# Mutating a minibinder against a JAB domain-containing protein

The target was a JAB domain-containing protein from Cytophagales.

Target sequence: MKISFYRWLCLTIGLRRRGKGIRESGAFLIGKVGSTRISKIIFYDELDPNAFKSGIIELEGLGHGKLAEMLKNFRGEVLADIHTHPIGCSTRQSDSDRRHPMVRLKGHIAFIAPDFALNKFLMPKDCSAYLYEGSFKWRTLYDRDFPLKVVIV

Starting minibinder: SGNIDPEIMRVLENRVYAVLAAGGVTPEEDREILELTRLLLQGTPEEKEEAKRKMRALTAKVRRRAQ

Backbone model:
């Protein structure tokens, strides 16, 4: 996957402002159908205004319906999701993270950003990346297999 | 990568804040932002100066819409 530098700033600043330095935040990373380029970001609170008040959100009911409508209008699909972990915590998936995939499709990618995304110079390599293999099984993607690159445009 | 002109970074960050406050931009604005970003990062000195002016003007337009 590729993301423009501008859109990477939109993501990281958006996560940081939503997290307020005290809570986790998250977003879907969207591309046009058939593309591996991230071209739209949907923050979870855009789907459910209370998404960040009770911690990590499982989108149910209305949130999934709104996502489906936005994807249809954009002619897009979910390429990945990202959420943040607290200051000083690891970016390993928790047991809850592993049991509650935001997208239950084999090949889906989840990112976890450190320290509530507070670092102004946060880059994709500072995140952990996980590949969903189905049946709540995940594979960690390291180094040269890291699935996201920031590009100029 | 870590050697981007601080003024260019400020222009880009101010643009991001304006978009977040407005709740998004039109598809045409999004395409223009991406092209201006390319010019800010990869353009000639003249292209960079023009892109700064255009980006600031677009940021002001988006901020007015958010009010």
């Amino acid at each position: 996957m590729k993301i423009s530098f501008y859109r990477w700033l939109c993501l990281t600043i958006g996560l940081r402002r939503r997290g307020k330095g005290i809570r986790e935040s998250g977003a879907f990373l969207i591309g046009k159908v058939g593309s591996t380029r991230i071209s739209k970001i949907i923050f979870y609170d855009e789907l459910d205004p209370n998404a960040f008040k009770s911690g990590i959100i499982e989108l149910e009911g209305l949130g999934h319906g709104k996502l489906a409508e936005m994807l249809k209008n954009f002619r897009g699909e979910v390429l990945a999701d990202i959420h943040t972990h607290p200051i000083g915590c690891s970016t390993r998936q928790s047991d809850s993270d592993r049991r509650h995939p935001m997208v239950r499709l084999k090949g889906h990618i989840a990112f976890i950003a450190p320290d509530f995304a507070l670092n102004k110079f946060l880059m994709p390599k500072d995140c952990s990346a996980y590949l969903y293999e189905g049946s709540f099984k995940w594979r960690t993607l390291y180094d040269r297999d890291f699935p996201l690159k920031v590009v100029i445009v | 990568s870590g050697n981007i002109d601080p003024e260019i970074m400020r222009v880009l960050e101010n643009r991001v804040y304006a978009v977040l406050a407005a709740g998004g931009v039109t598809p045409e604005e999004d395409r223009e932002i991406l092209e201006l970003t390319r010019l800010l990062l990869q353009g000639t000195p003249e292209e960079k100066e023009e892109a700064k002016r255009k980006m600031r003007a677009l940021t002001a337009k988006v901020r007015r819409r958010a009010q």

All structures and effects on binding described here came from computational prediction, not from experiments.

## Round 1: T37Q/R38Y/V62L

In the binder's second helix, Thr37 lay against the target's Tyr6 and Arg38 against its Val153, while Val62 in the third helix had no lasting contact. T37Q/R38Y/V62L scored far below the starting design. The complex could not be modelled reliably. Larger side chains at 37 and 38 may have crowded the interface, but no single mutation could be blamed.

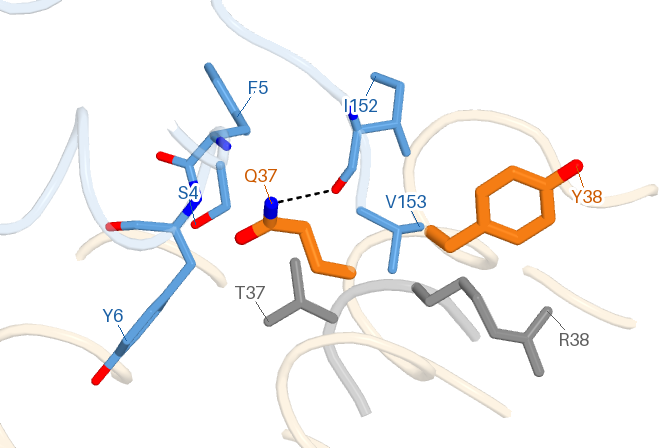
T37Q and R38Y near the target's Tyr6 and Val153, with old side chains gray, new ones orange and target residues blue. Dashes in these pictures mark polar contacts in a single prediction; the discussion ignores those that don't recur across predictions.

## Round 2: I4S/Y17I/D30Q

The binder's Ile4 touched the target's Phe5, Tyr17 rested on its Ile13 and Arg17, and Asp30 formed a salt bridge with its Arg7. With I4S/Y17I/D30Q, the design scored far below the start. No trustworthy binding mode emerged, perhaps because hydrophobic surface and a charge pair were removed together.

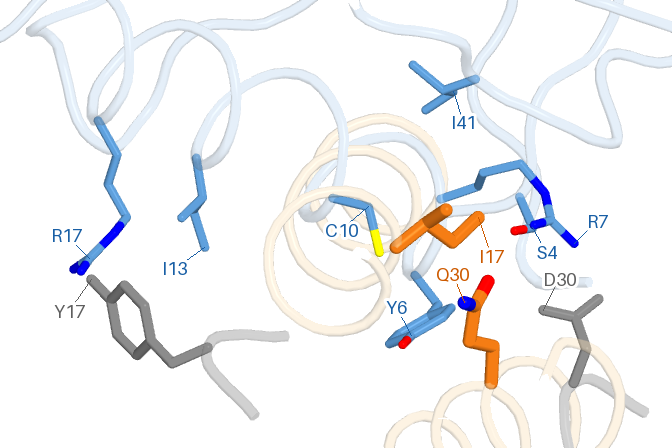
Y17I and D30Q, overlaid on the earlier pose, with the target's Arg7, Ile13 and Arg17.

## Round 3: S1F/N14D

Neither Ser1, at the binder's N-terminus, nor Asn14, in its first helix, touched the target consistently. S1F/N14D scored far above the start and became the running best. Phe1 settled against the target's Phe5, Met123, Val150 and Ile152, whereas Asp14 made no stable contact. Covering this hydrophobic patch with a ring was the likely benefit, although the mutations were not separated here.

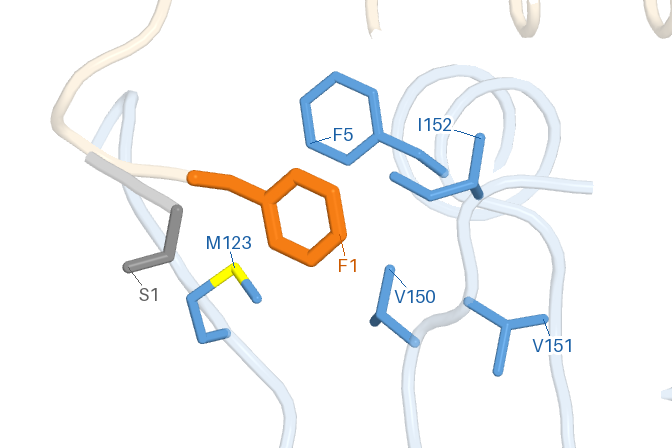
S1F beside the target's Phe5, Met123, Val150 and Ile152.

## Round 4: F1P

F1P replaced the binder's new ring on that patch and left Asp14 in place. It scored far below the running best. Pro1 reached only the target's Met123, suggesting that proline was too compact to span the surface and that Phe1 mattered in its own right.

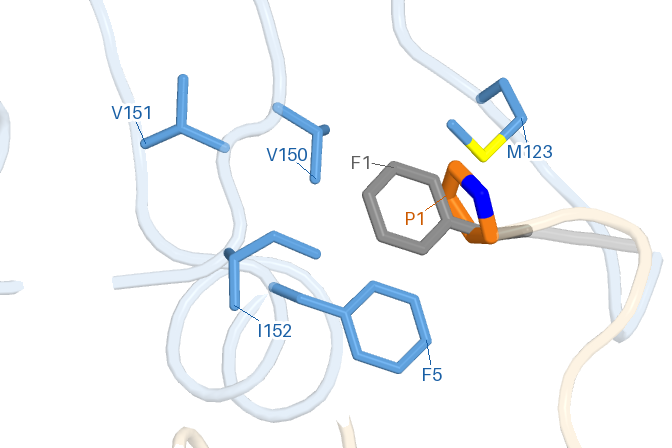
F1P with the target's Phe5, Met123, Val150 and Ile152.

## Round 5: K52M

Lys52, in the binder's third helix, had no regular contact with the target. K52M scored far below the running best, which stayed unchanged. Met52 was likewise uninvolved, so the contacts did not explain the drop.

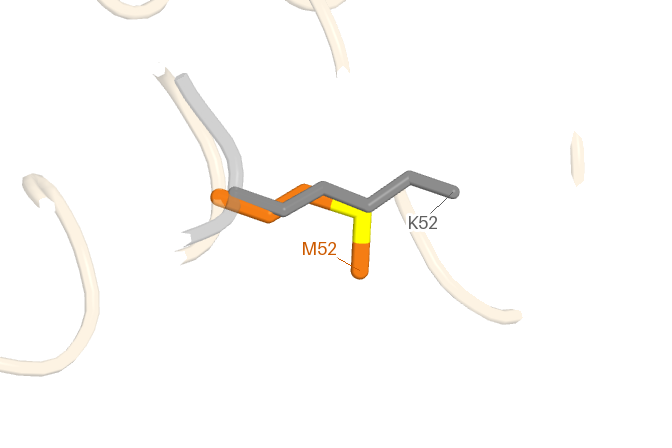
K52M, with no target residue near enough to be drawn.

## Round 6: I4F/E13D/D30S

In the running best, Ile4 lay on the target's Phe5, while Glu13 and Asp30 made salt bridges to its Lys120 and Arg7, respectively. The I4F/E13D/D30S variant scored far below that design, and its placement on the target was uncertain. Added bulk at 4, a shorter acid at 13 and lost charge at 30 could each have contributed.

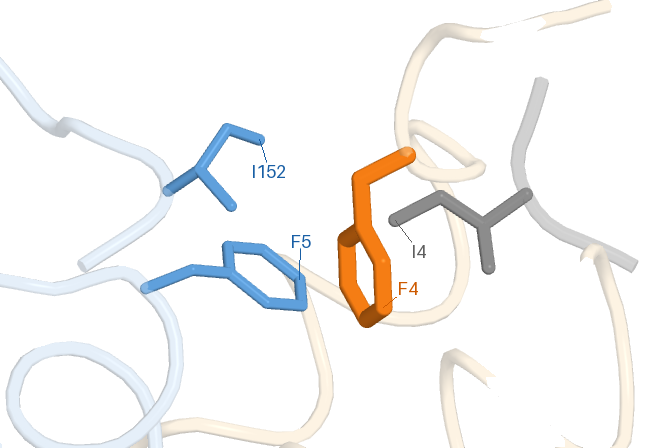
I4F, superimposed on the earlier pose, near the target's Phe5 and Ile152.

## Round 7: M9F

From the binder's first helix, Met9 leaned on the target's Phe5 and Leu9. M9F scored far below the running best. Phe9 kept those partners and also reached the target's Lys120 and Phe121, so broader contact did not mean stronger predicted binding. A rigid ring may have fitted less comfortably than flexible methionine.

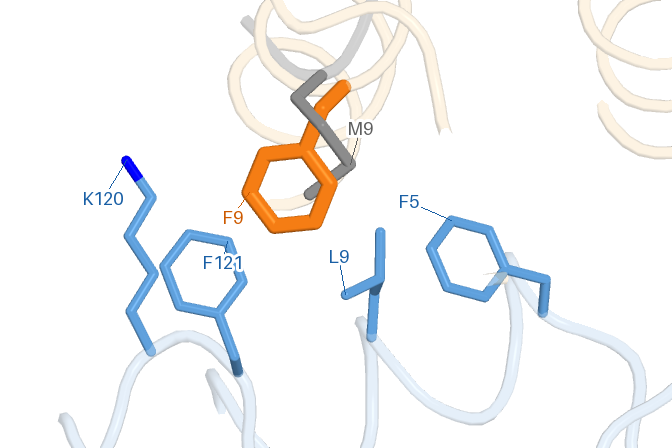
M9F among the target's Phe5, Leu9, Lys120 and Phe121.

## Round 8: V16N/V19D

The binder's Val16 nestled among Tyr6, Leu9, Cys10 and Ile13 of the target's N-terminal helix, and Val19 grazed that Tyr6. Together, V16N/V19D scored far below the running best.

Asn16 kept the same neighbours and hydrogen-bonded to the backbone of the target's Cys10, while Asp19 hydrogen-bonded to its Tyr6. The binder's Phe1 gained the target's Val151, but Leu20 lost its Ile13. The new bonds probably did not repay the cost of stripping water from polar groups on a largely hydrophobic surface.

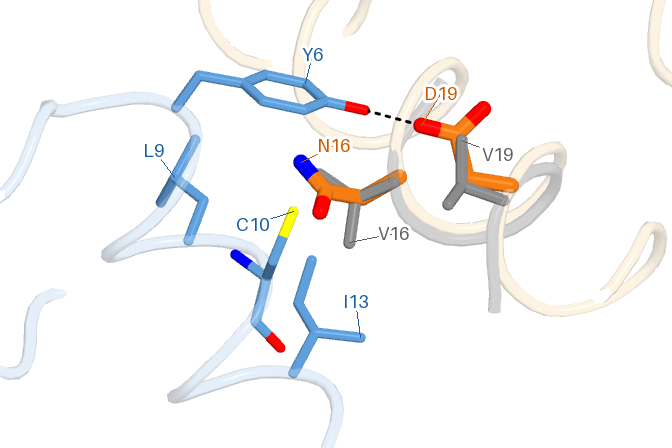
V16N and V19D facing the target's Tyr6, Leu9, Cys10 and Ile13.

## Round 9: V16H/Y17W

V16H/Y17W altered the same binder valine along with Tyr17, which covered the target's Ile13 and Arg17. The pair scored far below the running best. The prediction gave no dependable arrangement, possibly because two enlarged side chains could not fit against the target helix.

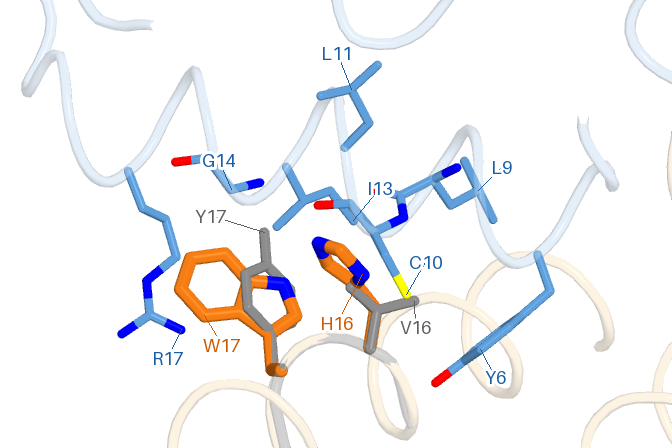
V16H and Y17W, placed on the earlier pose, along the target's Tyr6, Cys10, Ile13 and Arg17.

## Round 10: Q42I

Gln42, in the binder's second helix, touched Ile152 near the target's C-terminus. Q42I scored below the running best and was dropped. Ile42 touched the same residue, so extra hydrophobicity brought no new partner, and the contacts left the loss unexplained.

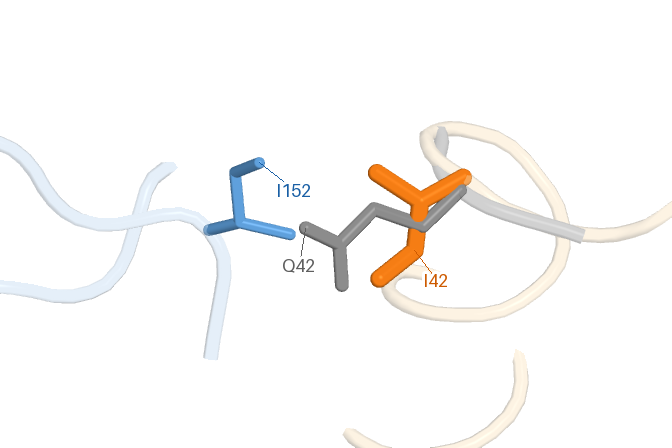
Q42I next to the target's Ile152.

## Round 11: T37V

T37V swapped a hydroxyl for a methyl group where the binder's Thr37 met the target's Tyr6. It scored above the running best and took its place.

Val37 stayed on that ring, and the binder's Leu20 gained the target's Arg17. Meanwhile, the binder's Glu13 lost its salt bridge to the target's Lys120, Leu34 eased off the target's Tyr6, and Leu41 off its Phe5. A nonpolar group of similar size may have suited the ring in this design, though the mixed changes gave no clear explanation.

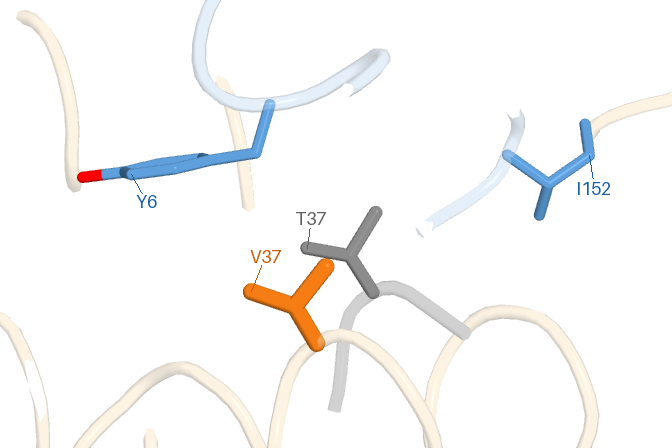
T37V with the target's Tyr6 and Ile152.

## Round 12: R15Y

Arg15, in the binder's first helix, also bordered the target's Tyr6. With R15Y, the design scored below the running best. Tyr15 retained that contact, but the binder's Val16 lost the target's Leu9, and Leu20 moved from the target's Arg17 to its Gly14. The stiff ring may have nudged the helix out of position.

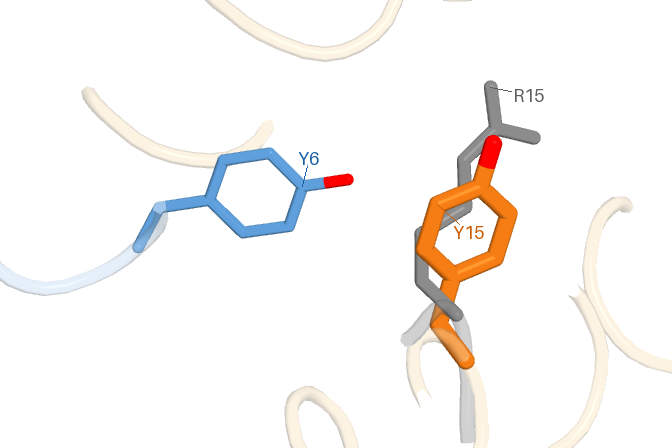
R15Y beside the target's Tyr6.

## Round 13: M9L/E13Q/L20G

Along the binder's first helix, Met9 contacted the target's Phe5 and Leu9, Glu13 skimmed its Ile13 and Lys120, and Leu20 rested on its Arg17. M9L/E13Q/L20G scored far below the running best.

The binder's Leu9 traded the target's Leu9 for Phe121, Gln13 remained marginal, and Gly20 made a backbone hydrogen bond to the target's Arg17. The target's Tyr6 gained the binder's Leu34 but lost Arg15. Glycine removes packing surface and tends to loosen helices, making it a plausible but unproven cause.

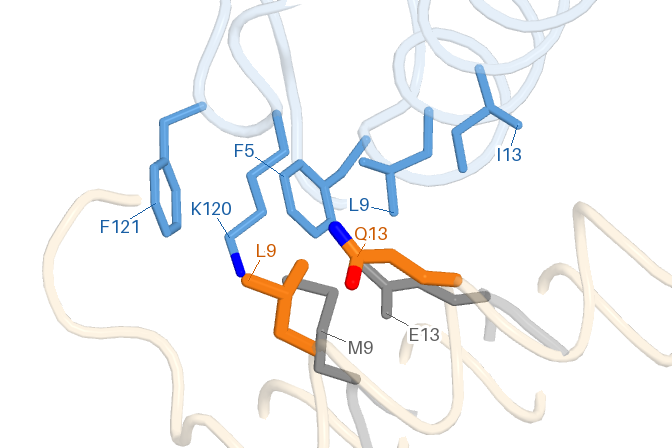
M9L and E13Q near the target's Phe5, Leu9, Lys120 and Phe121.

## Round 14: D30Y/L34N

The binder's Asp30 paired with the target's Arg7, which Leu34 only brushed. The double mutation D30Y/L34N scored far below the running best. Tyr30 hydrogen-bonded to the target's Ser4 and lay against its Tyr6 and Arg7, while Asn34 made only glancing contacts. The binder's Leu41 regained the target's Phe5, and Leu20 lost its Arg17. The new interactions apparently could not replace the salt bridge, the leucine or both.

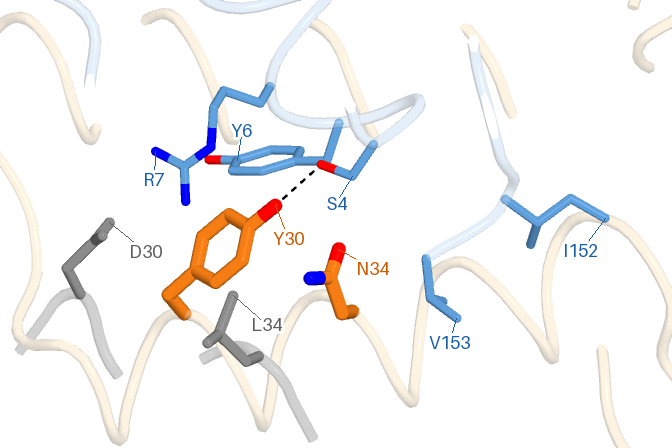
D30Y and L34N with the target's Ser4, Tyr6, Arg7 and Val153.

## Round 15: F1Q/R38E

The binder's Phe1 now covered the target's Phe5, Met123 and Val150, and Arg38 lay along its Val153. F1Q/R38E scored far below the running best. Gln1 hardly engaged the patch, Glu38 still met the target's Val153, and the binder's Leu20 left the target's Arg17. Losing the ring was the likelier cause given round 4, though the charge reversal may also have mattered.

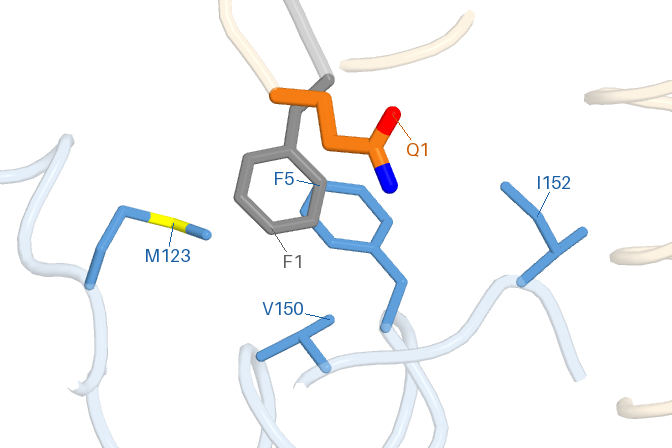
F1Q near the target's Phe5, Met123, Val150 and Ile152.

## Round 16: I4T/D30G

I4T/D30G changed the binder's Ile4, which sat on the target's Phe5, and Asp30, the partner of its Arg7. This variant scored far below the running best and yielded no convincing complex. As in round 2, a more polar residue at 4 came with loss of the acid, so their effects could not be separated.

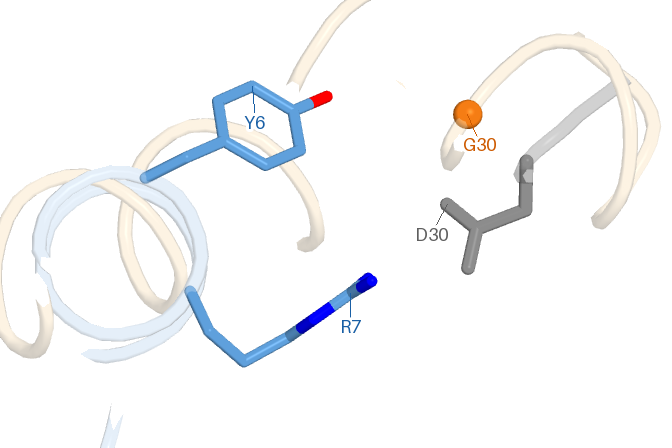
D30G, overlaid on the earlier pose, with the target's Tyr6 and Arg7.

## Round 17: D30W

D30W changed only the binder's salt-bridging partner for the target's Arg7. It scored far below the running best, and the binder could not be placed with confidence. This tied a loss to position 30 alone, although tryptophan's bulk might have hurt as well as the missing charge.

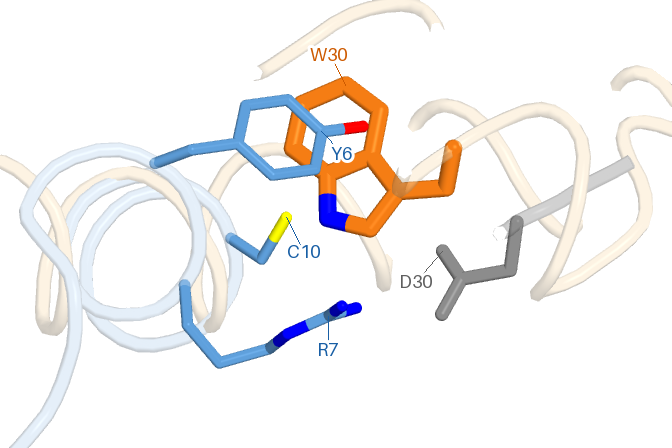
D30W, superimposed on the earlier pose, near the target's Tyr6, Arg7 and Cys10.

## Round 18: V19Y/L20M

The binder's Val19 lightly touched the target's Tyr6, and Leu20 leaned on its Arg17. Carrying V19Y/L20M, the design scored far below the running best. Tyr19 remained peripheral, Met20 lay on the target's Ile13 and Gly14 instead, and the binder's Leu34 returned to the target's Tyr6. These modest shifts did not account for so large a fall.

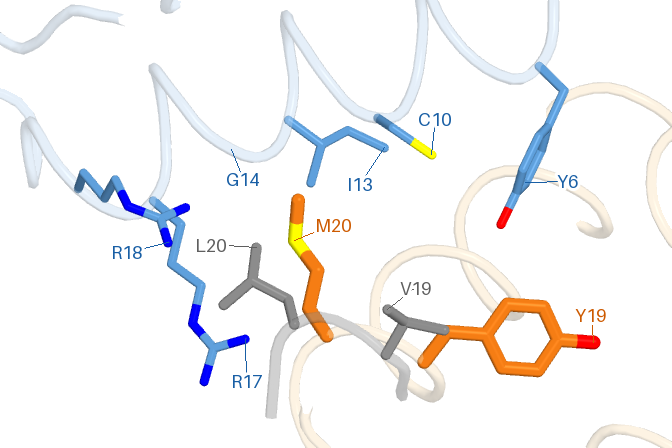
V19Y and L20M alongside the target's Tyr6, Ile13, Gly14 and Arg17.

## Round 19: R15I/V37T/K52M

The binder's Arg15 and Val37 both contacted the target's Tyr6, while Lys52 had no stable partner on the target. R15I/V37T/K52M scored above the running best and replaced it.

Ile15 only grazed the target's Tyr6, the restored Thr37 stayed against it, and the binder's Leu34 rejoined it. The binder's Leu20 exchanged the target's Arg17 for Gly14 and Phe43, and Met52 remained uninvolved. This sequence differed from the round 5 variant only by R15I, so that mutation helped when Thr37 and Met52 were present. It may have let neighbouring side chains settle better, since it made little contact itself.

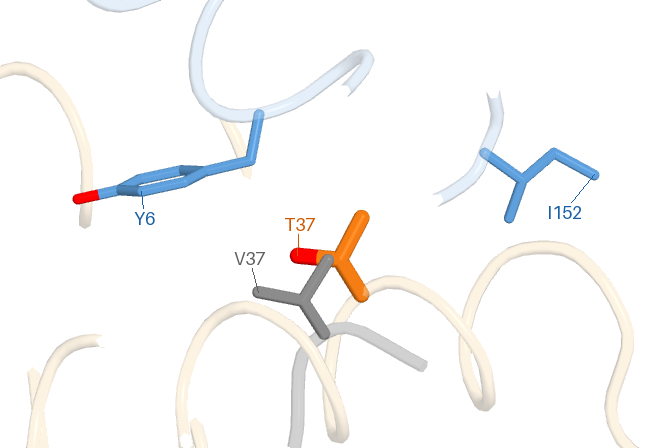
V37T with the target's Tyr6 and Ile152.

## The final design

The best design overall came from round 19 and carried S1F/N14D/R15I/K52M. It scored far above the start, and its interface was predicted with confidence.

Final sequence: FGNIDPEIMRVLEDIVYAVLAAGGVTPEEDREILELTRLLLQGTPEEKEEAMRKMRALTAKVRRRAQ

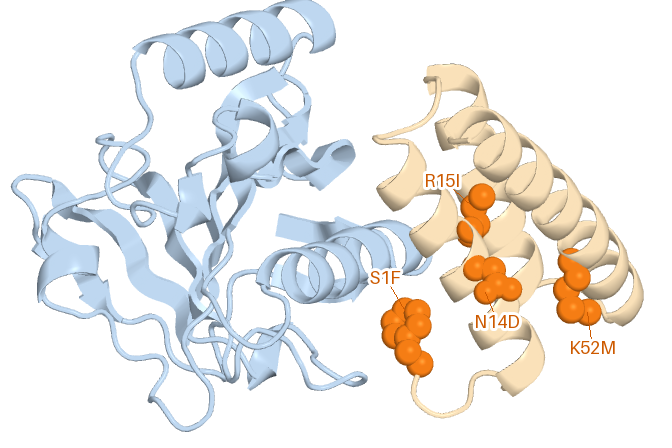
The whole final complex, with the target pale blue, the binder pale orange and side chains that differ from the start as orange spheres.

## What this target wants from a binder

The predictions favored hydrophobic coverage of the target's N-terminal helix and nearby C-terminal residues. At binder position 1, they preferred phenylalanine, which spanned the target's Phe5, Val150 and Ile152, over serine, proline or glutamine. The binder's Ile4, Met9, Leu12 and Leu41 completed the packing around the target's Phe5, with flexible methionine preferred to a ring at 9.

Along the target helix, the favored designs kept a small nonpolar Val16, an aromatic Tyr17 and an aliphatic Leu20, though these were only tested in combinations. The binder's Ile33, Leu34 and a compact threonine or valine at 37 met the target's Tyr6, while Arg38 and Gln42 lay against its C-terminal tail. Every variant lacking the binder's Asp30 scored far below the running best, which argued for an acid opposite the target's Arg7.

The predictions disfavored polar groups on the hydrophobic face, rings at binder positions 9, 15 and 30, and isoleucine at 42. Extra contacts or hydrogen bonds did not guarantee stronger predicted binding, and a mutation such as K52M could fare poorly alone yet belong to a favored combination.